A glutamate on a helix of the target sits beneath a cluster of antibody side chains, in a site that also takes in the target's N-terminal strand. The target is a dissimilatory sulfite reductase (desulfoviridin) alpha/beta subunit from Arthrobacter, possibly just one domain, and the binder is an antibody Fv. All complexes here are computer models, and all binding outcomes are predicted from them, not measured.

Target sequence: MIKRHSDVVLEVTAHDPDTIENDLNTAVEIAREHAVKESRHGILVTQHGFTRYTVAISRDVPFGQTLERRELPASPLAKTESGS

Starting design: VH: DVQLQESGPSLVKPSQTLSLTCSVTGDSIENRAHSWIRKFPGNRLEYMGFVNIEGNAVYNPSLKSRISITRDTSKNQYYLDLNSVTTEDTATYYCANFLPDYWGQGTLVTVSA VL: DIVLTQSPATLSVTPGNSVSLSCRASQSVDDLLHWYQQKSHESPRLLIKYASERESGIPSRFSGSGSGTDFTLSINSVETEDFGMYFCQQLASSLRTFGGGTKLEIK

Structure prediction before any mutation:
Amino acid sequence: MIKRHSDVVLEVTAHDPDTIENDLNTAVEIAREHAVKESRHGILVTQHGFTRYTVAISRDVPFGQTLERRELPASPLAKTESGS
Amino acid sequence: DVQLQESGPSLVKPSQTLSLTCSVTGDSIENRAHSWIRKFPGNRLEYMGFVNIEGNAVYNPSLKSRISITRDTSKNQYYLDLNSVTTEDTATYYCANFLPDYWGQGTLVTVSA
Amino acid sequence: DIVLTQSPATLSVTPGNSVSLSCRASQSVDDLLHWYQQKSHESPRLLIKYASERESGIPSRFSGSGSGTDFTLSINSVETEDFGMYFCQQLASSLRTFGGGTKLEIK
Repeated sequence: MIKRHSDVVLEVTAHDPDTIENDLNTAVEIAREHAVKESRHGILVTQHGFTRYTVAISRDVPFGQTLERRELPASPLAKTESGS
Repeated sequence: DVQLQESGPSLVKPSQTLSLTCSVTGDSIENRAHSWIRKFPGNRLEYMGFVNIEGNAVYNPSLKSRISITRDTSKNQYYLDLNSVTTEDTATYYCANFLPDYWGQGTLVTVSA
Repeated sequence: DIVLTQSPATLSVTPGNSVSLSCRASQSVDDLLHWYQQKSHESPRLLIKYASERESGIPSRFSGSGSGTDFTLSINSVETEDFGMYFCQQLASSLRTFGGGTKLEIK
């Protein structure tokens, strides 16, 4: 399920694992339609929990790219999460 | 001035693959996601899927096992392949960009023995 | 799947009168709903995006309202060029789905 918070921020909640891929890809393209008008920044997909994502236009992502990251609670084993 | 134009056969036999081309002018298909949408007899619309600016496709789950959407950026064209068609696939097929704010004229494809 | 139910199926109106077309979703789609017009022998045309945002070039007599599950397309002072089919589409879940349409015809 997609919620649009602004022209540049969407939230995706996984209600059904079979639909999450379509909802994420749709949300990315909704955000990209706005990013293309501005021609400056790319798309950042952030996982905030097992069932919750945000899709946003980000100054940290080059135009034309989509990057993914995971912002889960801190883990003692999470030494390699930087850089992607 | 963006224009989209569908091309392909108007008649396809059952069990064959329906193959359509969308030719895009006035914009690069690398700048926006592009879609296939069909309209059945009786005015029912179905969103079939889209291909994004990276060339990755997203499909309607009802079609997932038999649909393919691909593109050729050097020709500024994208394609629909629908496998194993039946008479229930008889429809007018439209290409369109993602929003969509630009549509092709539509092409009627009849599936008949 | 989210089902969009449009009512009425057919709406007869005398030009100059105002009408409202209904689209109801089986579950909340927030504001992720578009409205399209399709005249005979033409491709669909986007009228309203995100429930209430009029697309560029669309006459001001068209307006959209609603959020969640209940949505309305309003046409003030219908003109003869407005007759045809009207469809709603949701973008909130399961890719994108369309309503069954409302035919606007001359009375």

Numbering runs sequentially along each chain. Binder residues are marked VH or VL, and unmarked ones, such as that glutamate, Glu29, belong to the target. Each mutant is made from and compared with the working design, the best so far, which begins as the starting design.

## Mutant 1

Problem: What happens on changing VH phenylalanine 50 to proline in CDR-H2 and VL leucine 91 to alanine in CDR-L3?

Solution: The result is a large predicted loss, and both mutations are dropped. VH Phe50 normally rests against Asn25 and Glu29, while VL Leu91 grazes Ile2 and Thr26. The mutant cannot be placed reliably on the target. Both substitutions remove hydrophobic bulk, and proline may distort the backbone, but their effects cannot be separated.

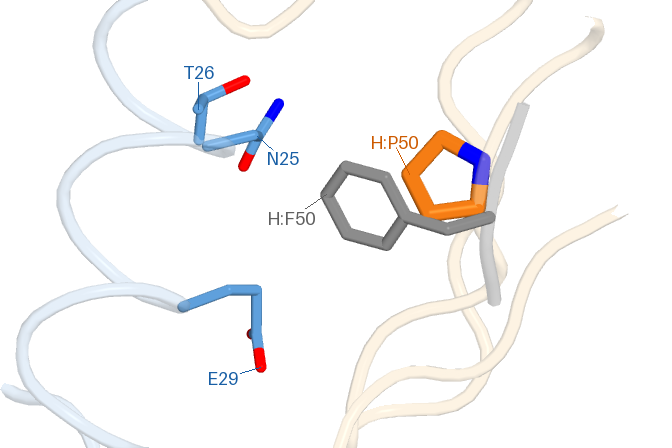
VH phenylalanine 50 to proline, laid onto the earlier pose near Asn25, Thr26 and Glu29, with the old side chain gray, the new one orange and target residues blue. Throughout, dashed lines are the polar contacts of just the one model drawn; some don't hold up in repeat predictions, and the text doesn't count them.

## Mutant 2

Problem: How does the design respond to changing VH phenylalanine 98 to arginine in CDR-H3?

Solution: Predicted binding suffers a large loss, so VH Phe98 stays. Its ring lies across Glu29, Ile30 and Glu33, whereas the mutant has no dependable binding position. Despite the glutamates, this patch probably suits a ring, which can cover Ile30 and the carbon stems of the acidic side chains.

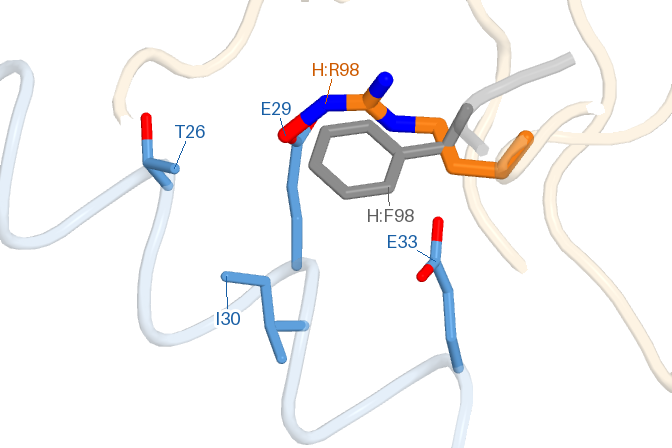
VH phenylalanine 98 to arginine, with Thr26, Glu29, Ile30 and Glu33.

## Mutant 3

Problem: What follows from changing VH asparagine 56 to arginine in CDR-H2?

Solution: This brings a predicted gain, and VH Arg56 joins the working design. The asparagine makes no lasting contact, while the longer arginine just reaches Asn25. Added reach and positive charge beside an acidic helix may help, though so light a touch hardly explains the gain.

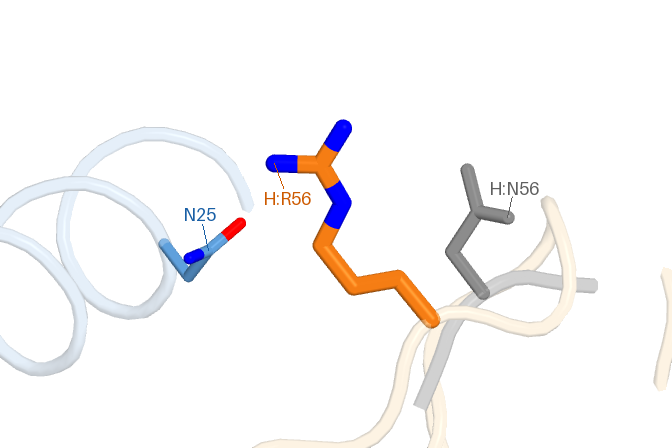
VH asparagine 56 to arginine, with Asn25.

## Mutant 4

Problem: What is the effect of changing VL aspartate 31 to tryptophan in CDR-L1?

Solution: Predicted binding is essentially unchanged, and VL Asp31 is retained. The aspartate forms a salt bridge with Arg4. Tryptophan instead leans on Ile2 and Ile30, with the antibody docked differently. Hydrophobic contact may offset the lost charge pair, but the altered pose clouds the comparison.

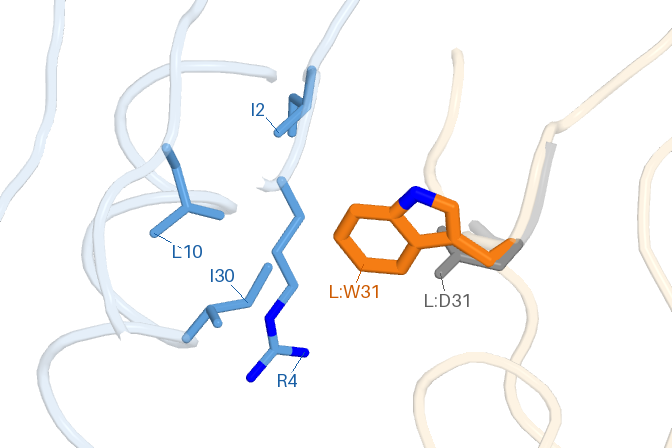
VL aspartate 31 to tryptophan, with the old binder laid onto the new pose, near Ile2, Arg4, Leu10 and Ile30.

## Mutant 5

Problem: What comes of changing VH arginine 56 to tyrosine in CDR-H2 together with VL leucine 32 to tryptophan in CDR-L1?

Solution: A large predicted loss rules the pair out. In the working design, VH Arg56 brushes Asn25 and VL Leu32 sits against Ile2 and Arg4. The mutant's placement is too uncertain to show new contacts. Tryptophan may crowd the N-terminal strand, or tyrosine may undo the arginine's benefit, and neither can be singled out.

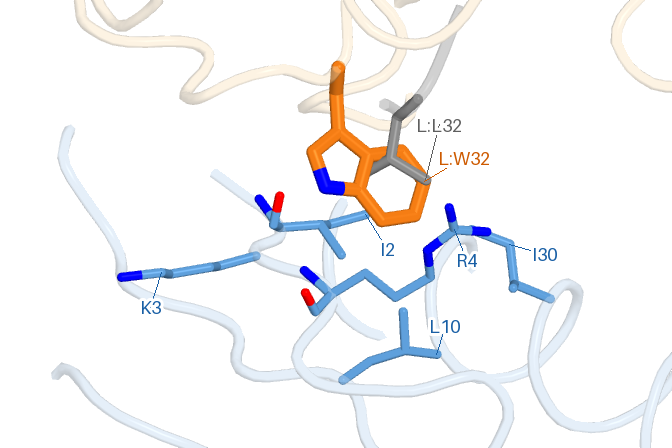
VL leucine 32 to tryptophan, with Ile2, Lys3, Arg4, Leu10 and Ile30.

## Mutant 6

Problem: How does the design fare on changing VL leucine 91 to glycine in CDR-L3?

Solution: It takes a large predicted loss, and the leucine remains. VL Leu91 packs against Ile30 in the current working design, and without it no convincing complex emerges. Glycine probably leaves a hydrophobic gap and loosens the loop. This fits the alanine in mutant 1, without proving it responsible there.

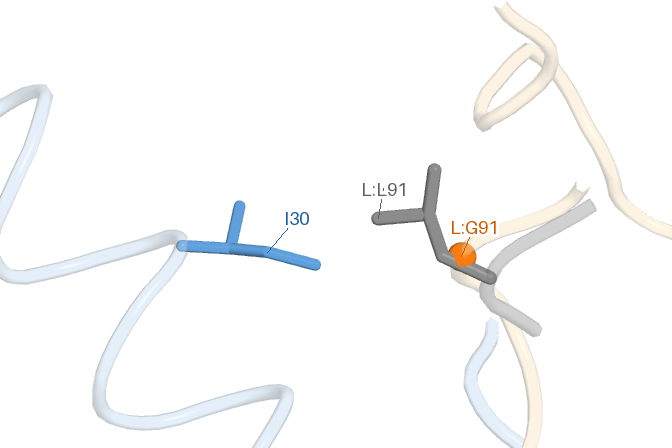
VL leucine 91 to glycine, laid onto the earlier pose beside Ile30.

## Mutant 7

Problem: What does changing VL leucine 95 to phenylalanine in CDR-L3 do?

Solution: It makes little predicted difference and is not adopted. Leucine skims Asn22, Asp23 and Thr26, while phenylalanine keeps no regular contact. Elsewhere, the backbone hydrogen bond from VH Tyr59 to Asn22 disappears, VL Asp30 leaves Lys3, and VH Asp101 approaches the like-charged Glu33. Why these shifts cost so little is unclear.

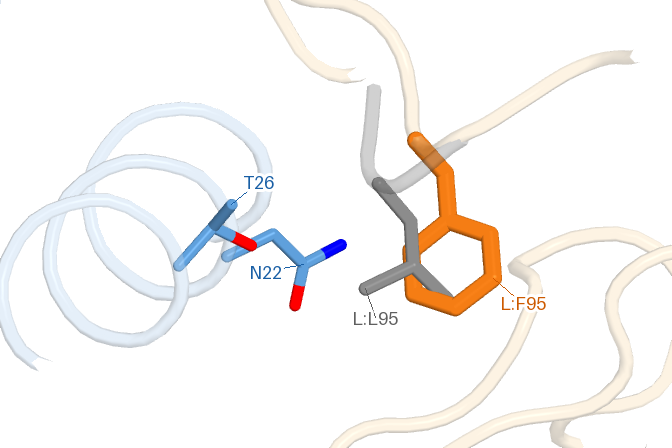
VL leucine 95 to phenylalanine, with Asn22 and Thr26.

## Mutant 8

Problem: What results from changing VL aspartate 31 to leucine in CDR-L1?

Solution: The prediction holds level, so the working design keeps its aspartate. Leucine gives up the salt bridge to Arg4 and finds no stable replacement. Together with mutant 4, this suggests the bridge is dispensable, perhaps because VL Glu53 also pairs with Arg4.

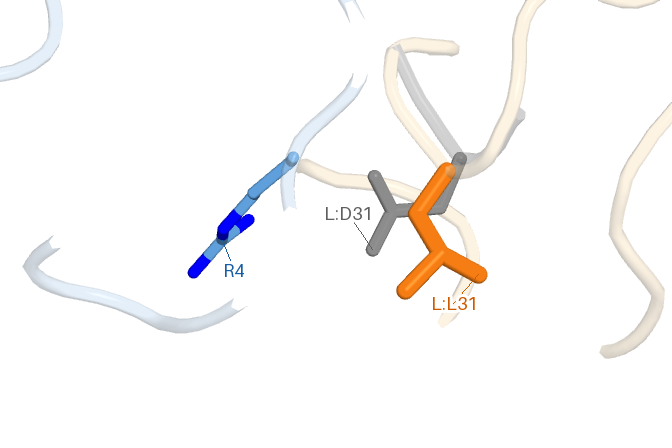
VL aspartate 31 to leucine, with Arg4.

## Mutant 9

Problem: With VH Arg56 now present, what happens on changing VH phenylalanine 98 to arginine?

Solution: Again there is a large predicted loss, and the mutation is discarded. Arginine only grazes Glu33, where the ring covers Glu29, Ile30 and Glu33. The VH Arg32 salt bridge to Glu33 breaks, VH Phe50 leaves Glu29, and VL Leu91 leaves Ile30. VH Leu99 moves onto Ile30 and VL Lys49 pairs with Glu33, but VH Asp101 also nears that acid. The ring appears to support the contacts around it.

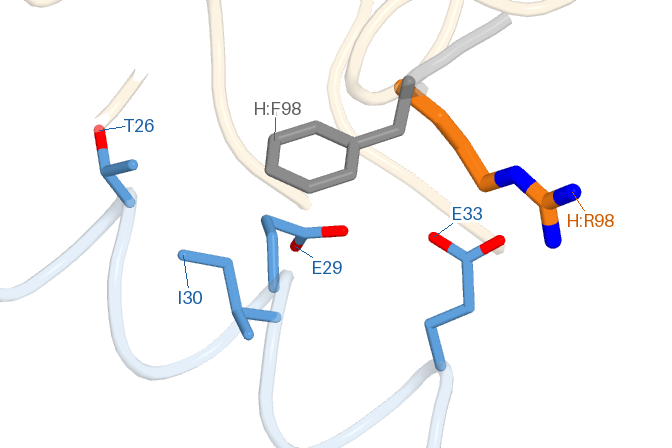
VH phenylalanine 98 to arginine, with Thr26, Glu29, Ile30 and Glu33.

## Mutant 10

Problem: How does changing VL aspartate 30 to asparagine in CDR-L1 affect the design?

Solution: The model gives a predicted gain, and VL Asn30 is carried forward. Both side chains rest against Lys3, but asparagine adds a hydrogen bond to the backbone of Ile2. Its amide can donate a hydrogen bond, which a charged aspartate cannot, and this plausibly outweighs losing a negative charge near lysine.

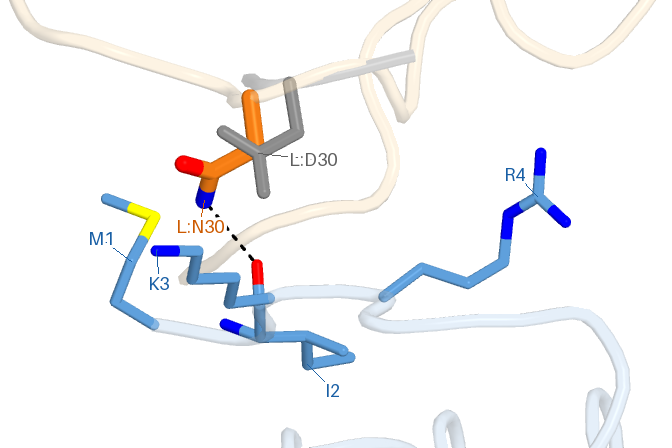
VL aspartate 30 to asparagine, with Met1, Ile2, Lys3 and Arg4.

## Mutant 11

Problem: What is the outcome of changing VL serine 94 to glutamate in CDR-L3?

Solution: The predicted loss is large, so serine stays. The backbone of VL Ser94 hydrogen-bonds to Asp23, and the mutant yields no trustworthy pose. A longer, negative side chain probably crowds this spot or repels the aspartate.

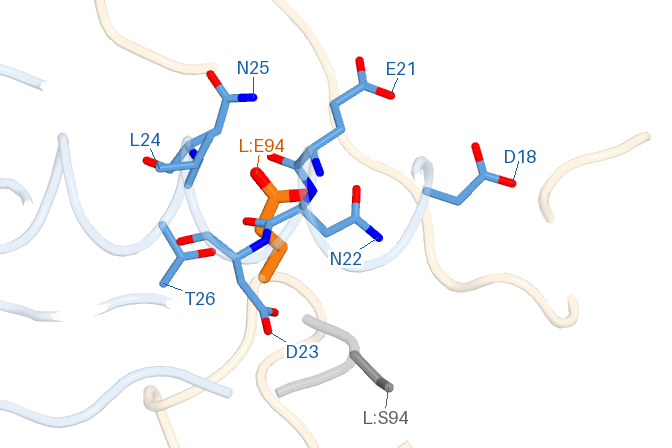
VL serine 94 to glutamate, laid onto the earlier pose near Asp18, Glu21, Asn22, Asp23, Asn25 and Thr26.

## Mutant 12

Problem: What happens on combining VH isoleucine 53 to proline in CDR-H2 with VL glutamate 55 to methionine in CDR-L2?

Solution: Together they yield a predicted gain, and both enter the working design. Proline packs against Arg32 as isoleucine does, and neither residue at VL 55 holds a target contact. VH Asn52 gains a hydrogen bond to Glu29, and VL Lys49 is no longer near the like-charged Lys37, although VH Tyr59 loses its bond to Asn22. Proline may set the loop's shape and methionine may act indirectly, but the credit cannot be divided.

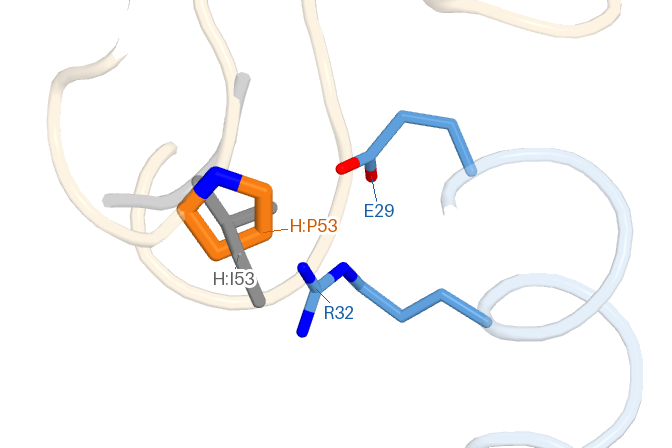
VH isoleucine 53 to proline, with Glu29 and Arg32.

## Mutant 13

Problem: What follows from changing VH arginine 32 to histidine in CDR-H1?

Solution: Neither a gain nor a loss is predicted, and VH Arg32 is kept. Its salt bridge with Glu33 becomes a hydrogen bond from histidine, which also rests on Val36. A polar bond plus some packing seems to serve about as well as the charge pair.

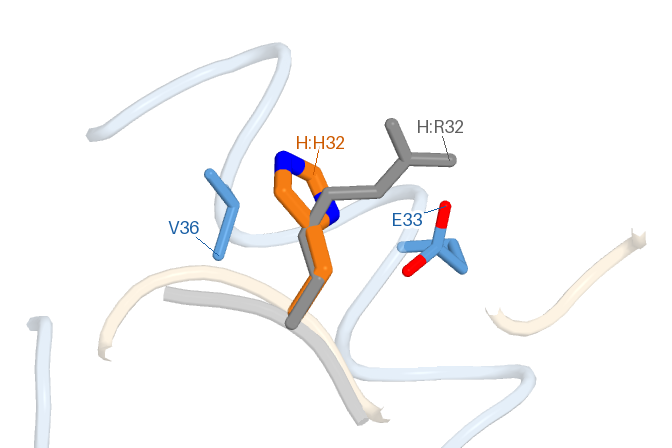
VH arginine 32 to histidine, with Glu33 and Val36.

## Mutant 14

Problem: What is the effect of changing VH leucine 99 to tyrosine in CDR-H3?

Solution: Predicted binding scarcely moves, and the mutation is set aside. Leucine only brushes Glu33, whereas tyrosine lies against it. The fuller contact may add little because it covers a charged group that is well served by water.

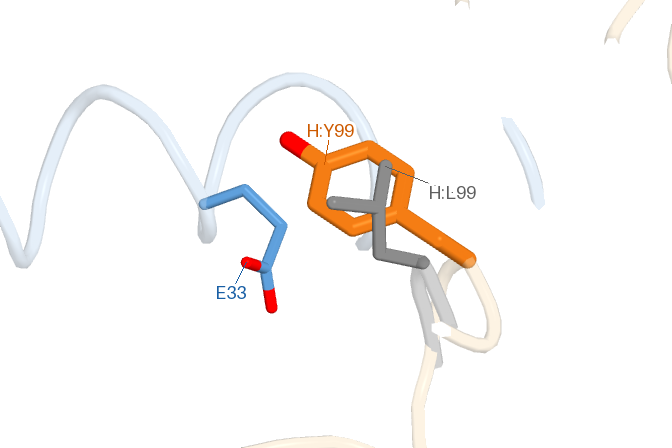
VH leucine 99 to tyrosine, with Glu33.

## Mutant 15

Problem: How does the design respond to changing VH glutamate 54 to arginine in CDR-H2?

Solution: The predicted outcome is about even, leaving the working design as it is. Glutamate lightly touches Arg32 and Thr66, while arginine has no persistent partner. Nearby, VH Arg56 gains a salt bridge to Glu21 without net benefit. Tolerance of either charge suggests that VH 54 is peripheral.

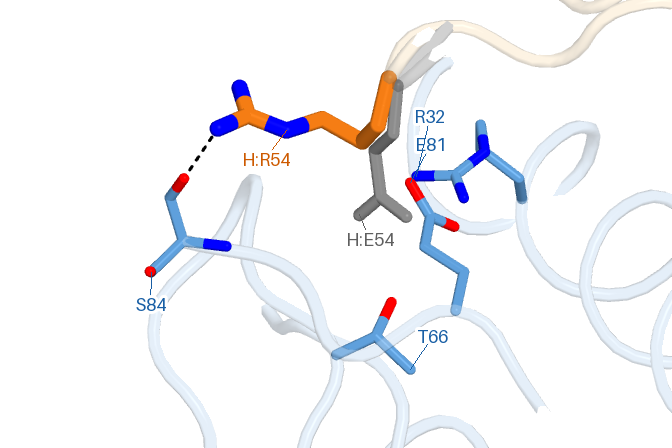
VH glutamate 54 to arginine, with Arg32, Thr66, Glu81 and Ser84.

## What the target favors

The best design overall is mutant 12, which carries VH Pro53, VH Arg56, VL Asn30 and VL Met55. It shows a large predicted gain over the start, with a confidently modeled interface.

Final design: VH: DVQLQESGPSLVKPSQTLSLTCSVTGDSIENRAHSWIRKFPGNRLEYMGFVNPEGRAVYNPSLKSRISITRDTSKNQYYLDLNSVTTEDTATYYCANFLPDYWGQGTLVTVSA VL: DIVLTQSPATLSVTPGNSVSLSCRASQSVNDLLHWYQQKSHESPRLLIKYASERMSGIPSRFSGSGSGTDFTLSINSVETEDFGMYFCQQLASSLRTFGGGTKLEIK

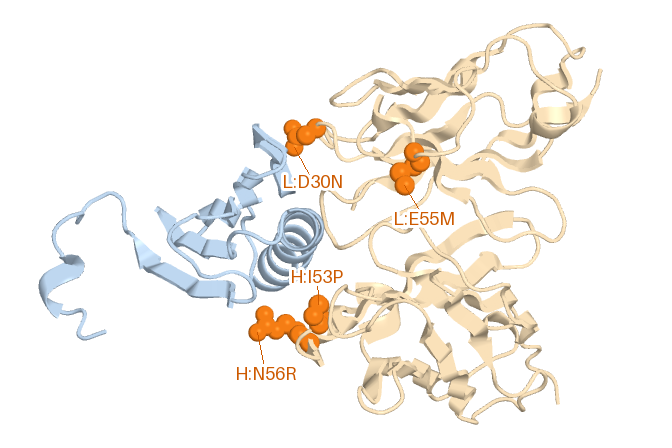
The whole final complex, with the target pale blue, the binder pale orange and side chains that differ from the start as orange spheres.

The predictions favor hydrophobic cover on the helix: an aromatic ring at VH 98 across Glu29, Ile30 and Glu33, and leucine at VL 91 against Ile30. VH Phe50 on the helix and VL Leu32 on the N-terminal strand also look worth keeping, though each is changed only alongside another mutation.

Around this core, they favor hydrogen-bond donors: asparagine at VL 30 for the Ile2 backbone, and arginine at VH 56, which bonds to Asn25 in the final model. A small serine suits VL 94 beside Asp23, and VH Pro53 and VL Met55 are supported as a pair. VL 31, VL 95, VH 32, VH 54 and VH 99 tolerate the substitutions tried, without predicted benefit.

The changes to avoid, according to the predictions, are arginine at VH 98, stripping the side chain from VL 91, and glutamate at VL 94.